# Mutating a nanobody against a KTSC domain-containing protein

The target is a KTSC domain-containing protein from Paenibacillus.

Target sequence: MTIIPIISRQIAFAKFESQTGEFSVYYHTGKVENYTGFNLEDIQALWDSANRYDTLMRLTESRRLPQTTPT

Starting nanobody, numbered sequentially rather than by an antibody scheme: QVQLVESGGGLVQAGGSLRLSCAVSGRTSSNAIYGWFRQAPGKEREFVATIFKSRGSKLYADSVKGRFTISRDTAKNMVFLQMNSLKIEDTALYYCAVLNINYDDSSGDLTYKYYWGQGTQVTVSS

Co-folded model of the target and the binder:
């Protein structure tokens, strides 16, 4: 389990679970969005990114589940 | 229980500098995020700077990049904000904060909580 600080206007941090590929985005409001299919290469790209918010949006766009209510 | 006490605020002319200090008491997790936030009258509280406990990585709001520096003294459990080239729009009540993130490997449960200081006023005059 890895915590990745994002710290944008909307997002506080993300959580990655390497055993399951689960990736969760935690908003300052308490909203949580969950994704699957992440790997270590995605996490490394996020850490190395000059703009973590933009990279996060890119990585999650193709993986967003339609009609899923954030928890 | 985490407690935070800010100091170092005051009145300063535009172009000047101030250093804010935050004494952190209580235990924080290895995944804690320390930060400074600010709130000007009539505005929402906004992020200023954070430092991640486990890696020491720093993040800044675009409005303060190049002017403000966050740092920690691990031995004294203190967090600092060095504010240079201050502008009138930096006038605000500045809060020290900790986002304490606890992960239980056995249950997979993640809990997190913000802890806030009372704030220290920074007033920038022309």

Every structure here, and every gain, loss or tie, is computed rather than measured.

## Step 1: S to W at position 57

Binder S57, in CDR2, only grazes target W47. The mutant is predicted to bind worse and is set aside. Its placement on the target is uncertain, but tryptophan may be too bulky for this spot.

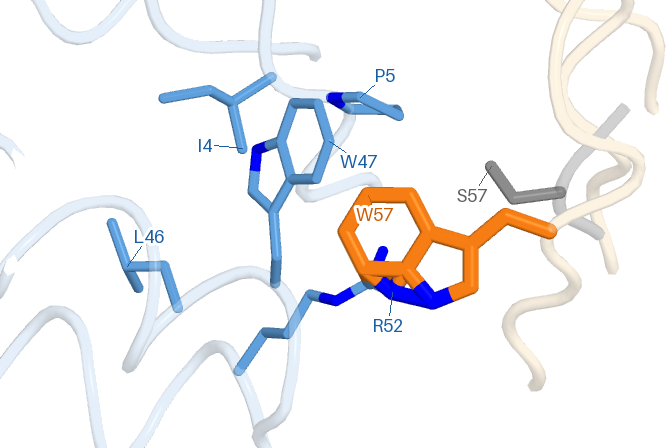
S to W at position 57 near target P5, W47 and R52, with the old side chain gray, the new one orange and target residues blue. Throughout, dashed lines are the polar contacts of just the one model drawn; only those that persist from model to model count as bonds in the text.

## Step 2: Y to F at position 34

Binder Y34, in CDR1, has no consistent contact with the target. Removing its hydroxyl leaves the prediction about level, and the parent stays. The hydroxyl may be dispensable, though the mutant's contacts cannot be read reliably.

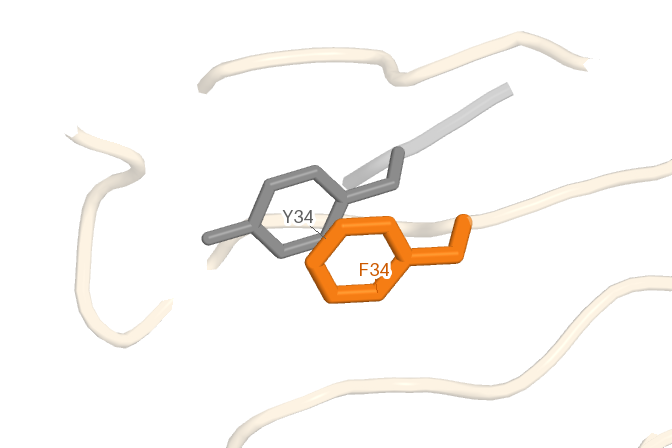
Y to F at position 34, with no target residue close enough to draw.

## Step 3: I to L at position 33, F to S at 52, R to F at 55, Y to W at 103

Binder I33 touches target P5 and I7, while F52 covers target I3, P5 and W47. Binder R55 and Y103 meet target W47 and M1, respectively. The combination comes out behind in the prediction, with no dependable placement. Losing the ring at 52 is a plausible cause, but any of the four could contribute.

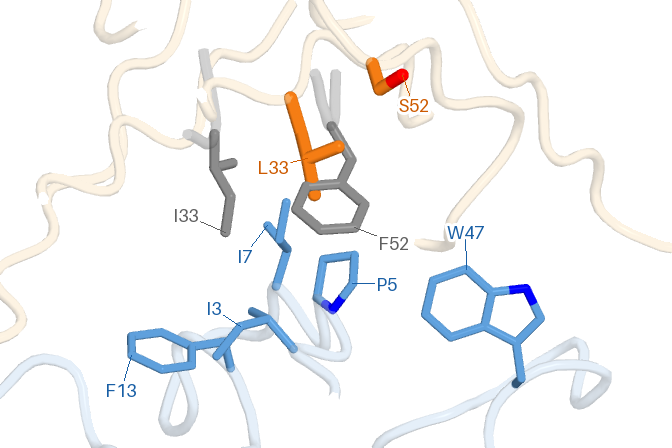
I to L at position 33 and F to S at 52, near target I3, P5, I7 and W47.

## Step 4: Y to W at position 114

Binder Y114, in CDR3, hydrogen-bonds to target H28. The predicted effect is positive, and this mutant becomes the parent. W114 rests against the histidine, suggesting that a broad ring surface serves better here than tyrosine's hydrogen bond.

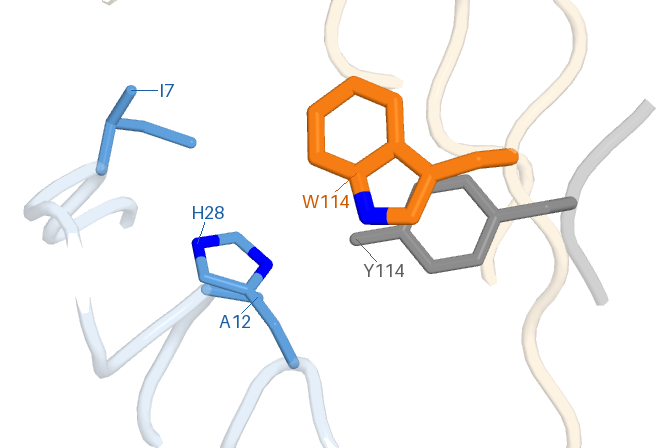
Y to W at position 114, near target I7, A12 and H28.

## Step 5: L to F at position 99, Y to N at 103, L to R at 110, Y to K at 112

In CDR3, L99 touches target F13, Y103 touches target M1, and L110 and Y112 both lie against target F13 and Y26. This variant is predicted to bind far worse. Its contacts are unresolved, but placing two charges against an aromatic patch probably costs hydrophobic packing.

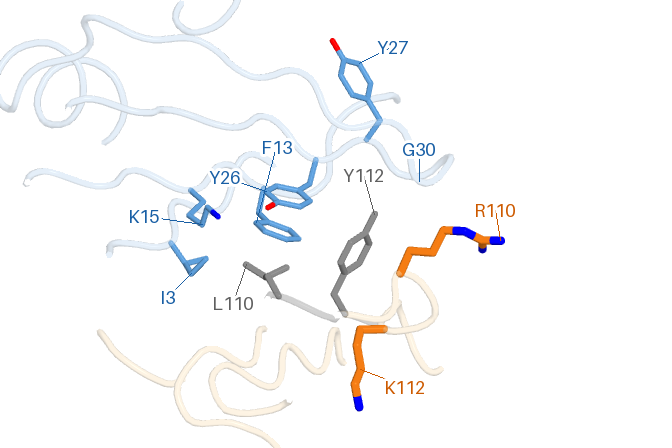
L to R at position 110 and Y to K at 112, overlaid on the parent's pose near target F13, K15 and Y26.

## Step 6: S to F at position 57

Binder S57 still just brushes target W47. Phenylalanine comes out far behind in the prediction and leaves the binding geometry uncertain. As with tryptophan, the likely problem is too little room for a ring.

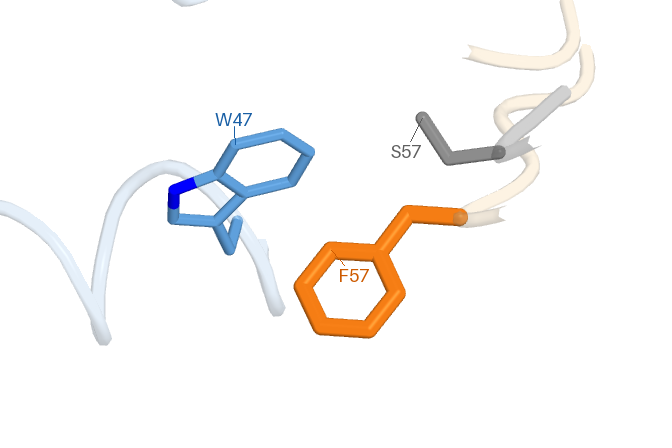
S to F at position 57, near target W47.

## Step 7: R to N at position 55

Binder R55, in CDR2, leans on target W47. The mutant is predicted to bind better and becomes the parent. N55 hardly reaches that tryptophan, but binder S57 now settles against it and hydrogen-bonds to target R52. Removing a long, positive side chain may let the loop sit closer, so a mutation's benefit can appear at a neighbor.

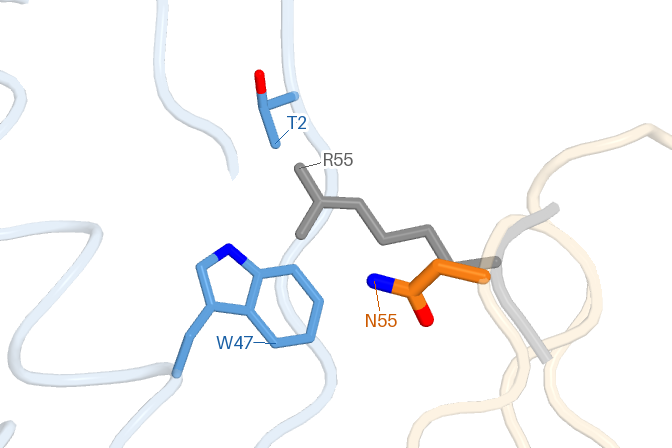
R to N at position 55, near target T2 and W47.

## Step 8: T to M at position 50, S to A at 57, L to V at 59, Y to N at 112

Binder T50 touches target I7, S57 engages target W47 and R52, and L59 spans target P5, I6, I7 and R52. Binder Y112 covers target F13 and Y26. The predicted effect is strongly negative, and no clear binding mode emerges. Losing the serine hydroxyl and the tyrosine ring could both matter.

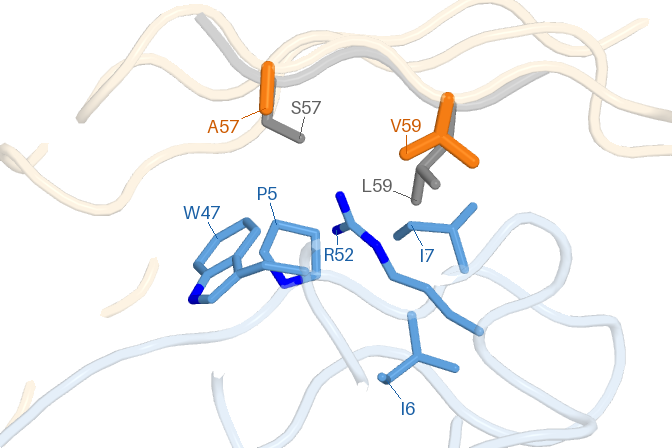
L to V at position 59 and S to A at 57, overlaid on the parent's pose near target P5, I7, W47 and R52.

## Step 9: I to W at position 33, F to M at 52, Y to L at 103, Y to W at 112

Binder I33 and F52 together cover target I3, P5, I7 and W47. Binder Y103 meets target M1, and Y112 meets target F13 and Y26. The variant falls far behind in the prediction and cannot be placed reliably. All four replacements are hydrophobic, suggesting that shape matters too.

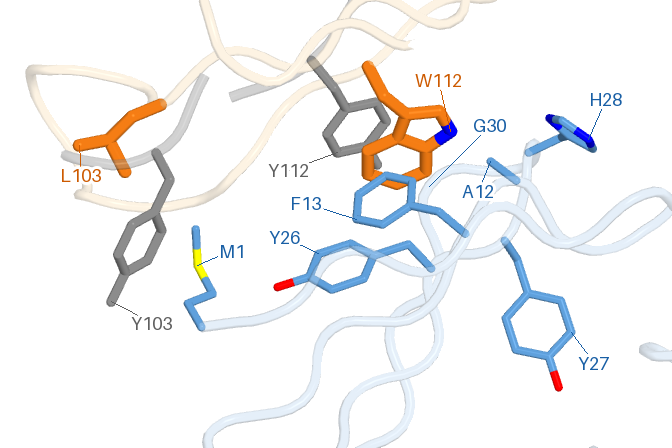
Y to W at position 112 and Y to L at 103, near target M1, F13 and Y26.

## Step 10: S to P at position 54

Binder S54, in CDR2, makes no lasting target contact. The predicted effect is neutral, so the parent stays. Proline finds no partner either, and a hydrogen bond from binder K65 to the backbone of target A50 disappears without evident cost.

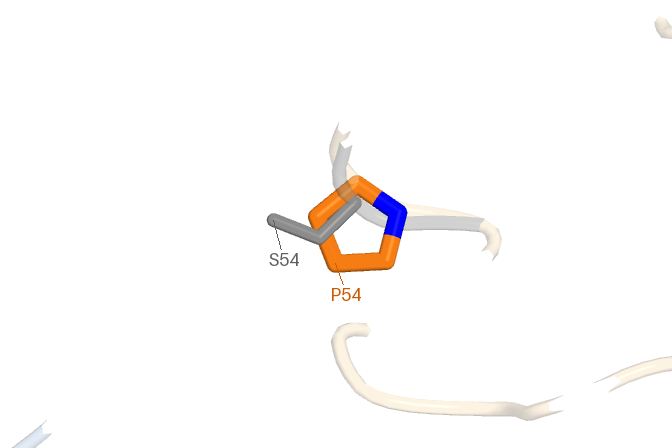
S to P at position 54, with no target residue in drawing range.

## Step 11: Y to Q at position 112

Binder Y112 sits against target F13 and Y26. With glutamine, the nanobody is predicted to bind far worse. Although the new contacts are unclear, this single mutation suggests that a flexible polar chain cannot replace a ring against these aromatics.

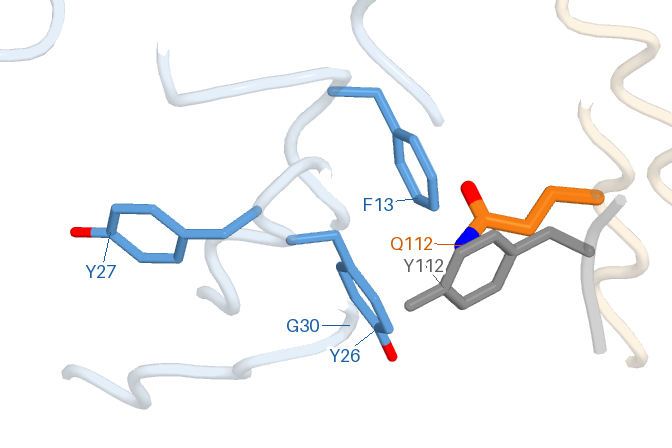
Y to Q at position 112, near target F13 and Y26.

## Step 12: S to P at position 54, D to Y at 105, D to I at 109, Y to F at 112

Of these binder residues, only Y112 has regular contacts, with target F13 and Y26. The variant comes out ahead in the prediction, and all four mutations carry forward. F112 keeps both partners, Y105 grazes target M1, and P54 and I109 have no settled contacts. Binder W114 regains packing against target H28, a contact that varies between models. Shedding two negative charges or a hydroxyl might help, but no mutation can be credited alone.

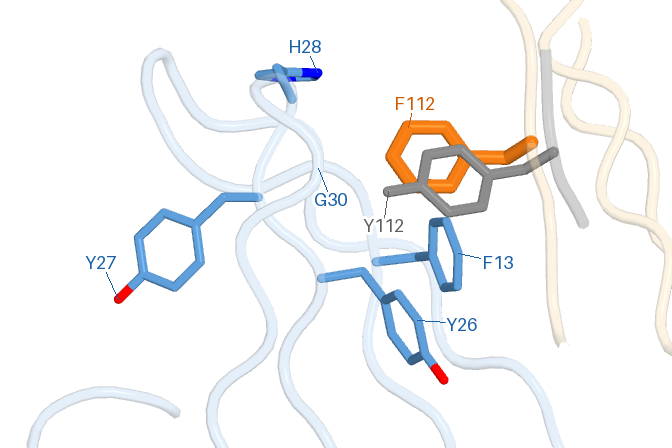
Y to F at position 112, near target F13, Y26 and H28.

## Step 13: F to V at position 52

Binder F52 bridges target I3, P5 and W47. Shrinking it has a strongly negative predicted effect. V52 reaches only target P5, and binder I33 shifts from target I7 to I3. Binder S57 loses its hydrogen bond to target R52, and W114 its packing on target H28. The ring appears to steady the whole interface.

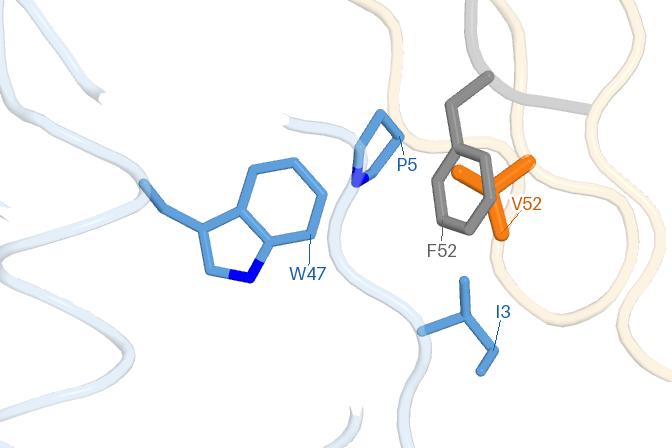
F to V at position 52, near target I3, P5 and W47.

## Step 14: L to N at position 99

Binder L99 presses against target F13. The mutant is predicted to bind far worse, with no trustworthy placement. Asparagine is close to leucine in size, so polarity is the likely problem: its amide would give up water for a nonpolar neighbor.

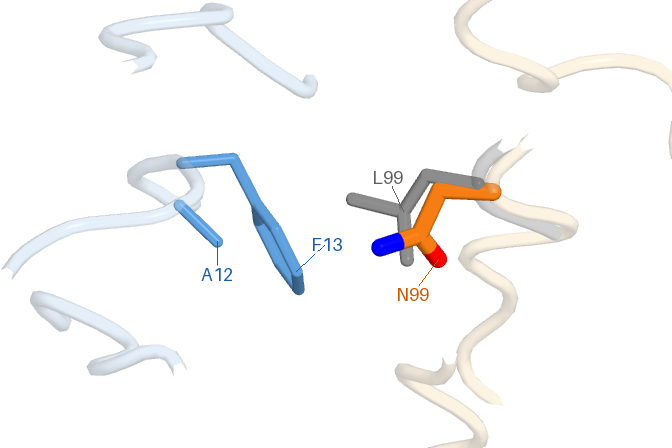
L to N at position 99, overlaid on the parent's pose near target A12 and F13.

## Step 15: F to A at position 52, S to H at 57, I to F at 101, F to Y at 112

Binder F52 and S57 together engage target I3, P5, W47 and R52, while binder I101 and F112 cover target I3, F13 and Y26. The prediction puts this variant far behind, with its contacts undetermined. Earlier single mutations make the lost ring at 52 and added bulk at 57 reasonable suspects.

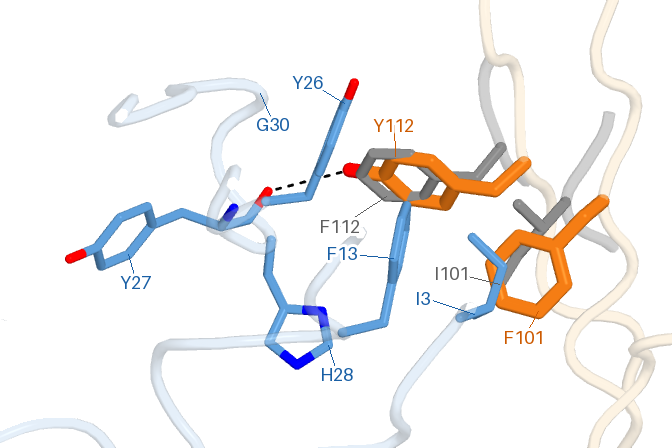
F to Y at position 112 and I to F at 101, near target I3, F13 and Y26.

## Step 16: T to V at position 50

Binder T50, in CDR2, touches target I7. Swapping its hydroxyl for a methyl has a negative predicted effect. V50 touches the same isoleucine, so the contacts do not explain the loss.

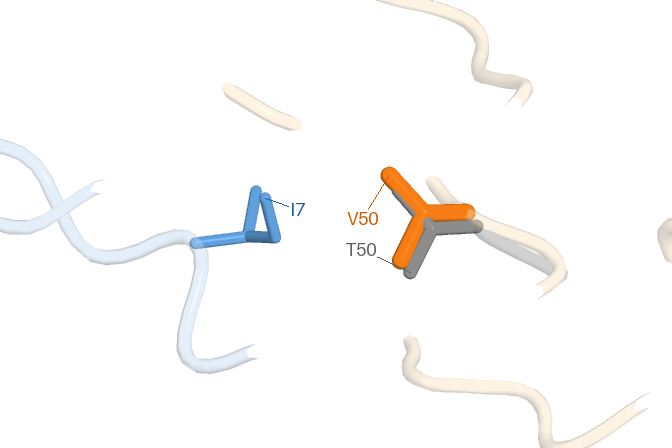
T to V at position 50, near target I7.

## Step 17: K to R at position 53

Binder K53, in CDR2, has no regular target partner. The prediction is essentially unchanged, and the parent stays. Arginine keeps the charge and also lacks a partner, which probably explains the tie.

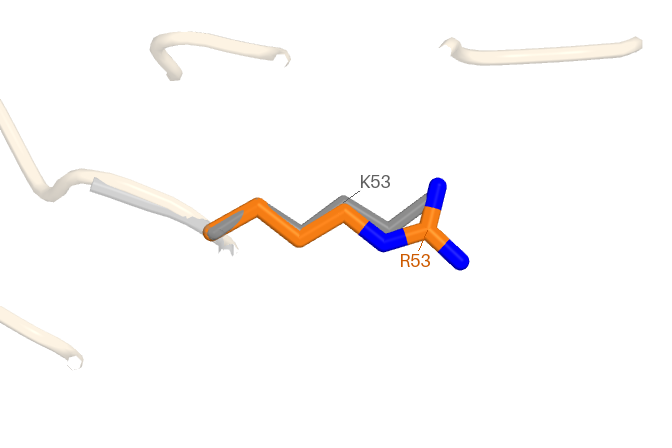
K to R at position 53, with no target residue near enough to show.

## Step 18: T to M at position 50, F to L at 52, N to E at 55, F to I at 112

Binder T50 and F52 cover target I3, P5, I7 and W47, N55 skims target W47, and F112 meets target F13 and Y26. Predicted binding is far worse, and the placement is doubtful. Aliphatic chains may substitute poorly for the two rings, though the other mutations could share the blame.

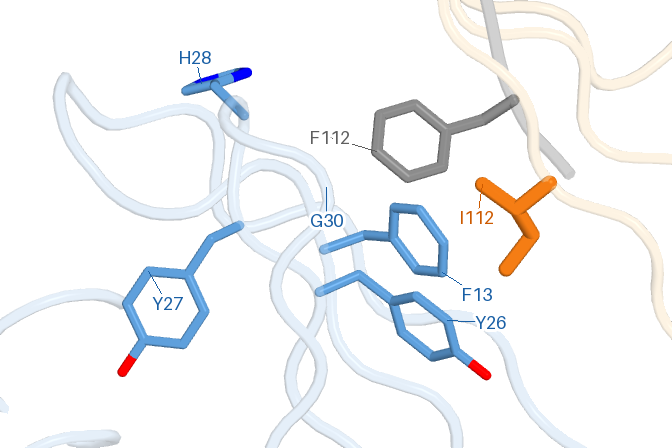
F to I at position 112, near target F13 and Y26.

## The final design and what the target wants

The best design is the parent from step 12, predicted to bind far better than the start, with a confidently modelled interface. Its new residues are P54, N55, Y105, I109, F112 and W114.

Final sequence: QVQLVESGGGLVQAGGSLRLSCAVSGRTSSNAIYGWFRQAPGKEREFVATIFKPNGSKLYADSVKGRFTISRDTAKNMVFLQMNSLKIEDTALYYCAVLNINYDYSSGILTFKWYWGQGTQVTVSS

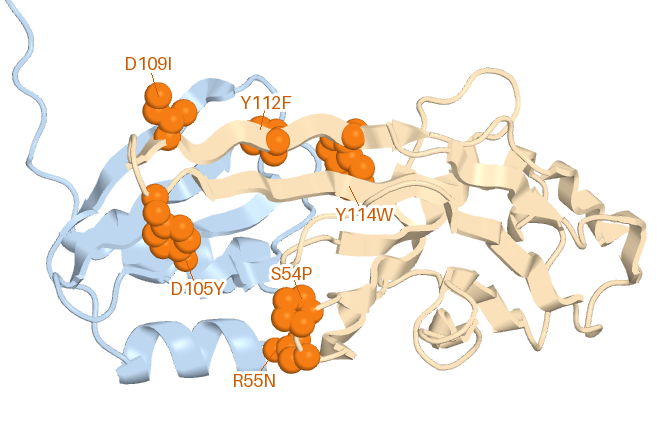
The final complex, with the target pale blue, the binder pale orange and side chains that differ from the start as orange spheres.

The predictions favor well-fitted hydrophobic side chains on two target patches. Over target I3, P5, I7 and W47, they favor phenylalanine at binder position 52, supported by binder N31, I33, F47, T50 and L59. Nearby, they prefer asparagine to arginine at 55, threonine to valine at 50, and a small serine at 57 that hydrogen-bonds to target R52.

Over target F13 and Y26, they favor nonpolar leucine at binder position 99 and a phenylalanine or tyrosine ring at 112, alongside binder I101 and L110. Tryptophan is preferred at 114, where in the final model it touches target I7 and H28 and also hydrogen-bonds to that histidine.

The predictions argue against shrinking binder F52, putting bulky rings at 57, or placing polar amides at 99 and 112. Positions without steady contacts, such as 53 and 54, appear more tolerant.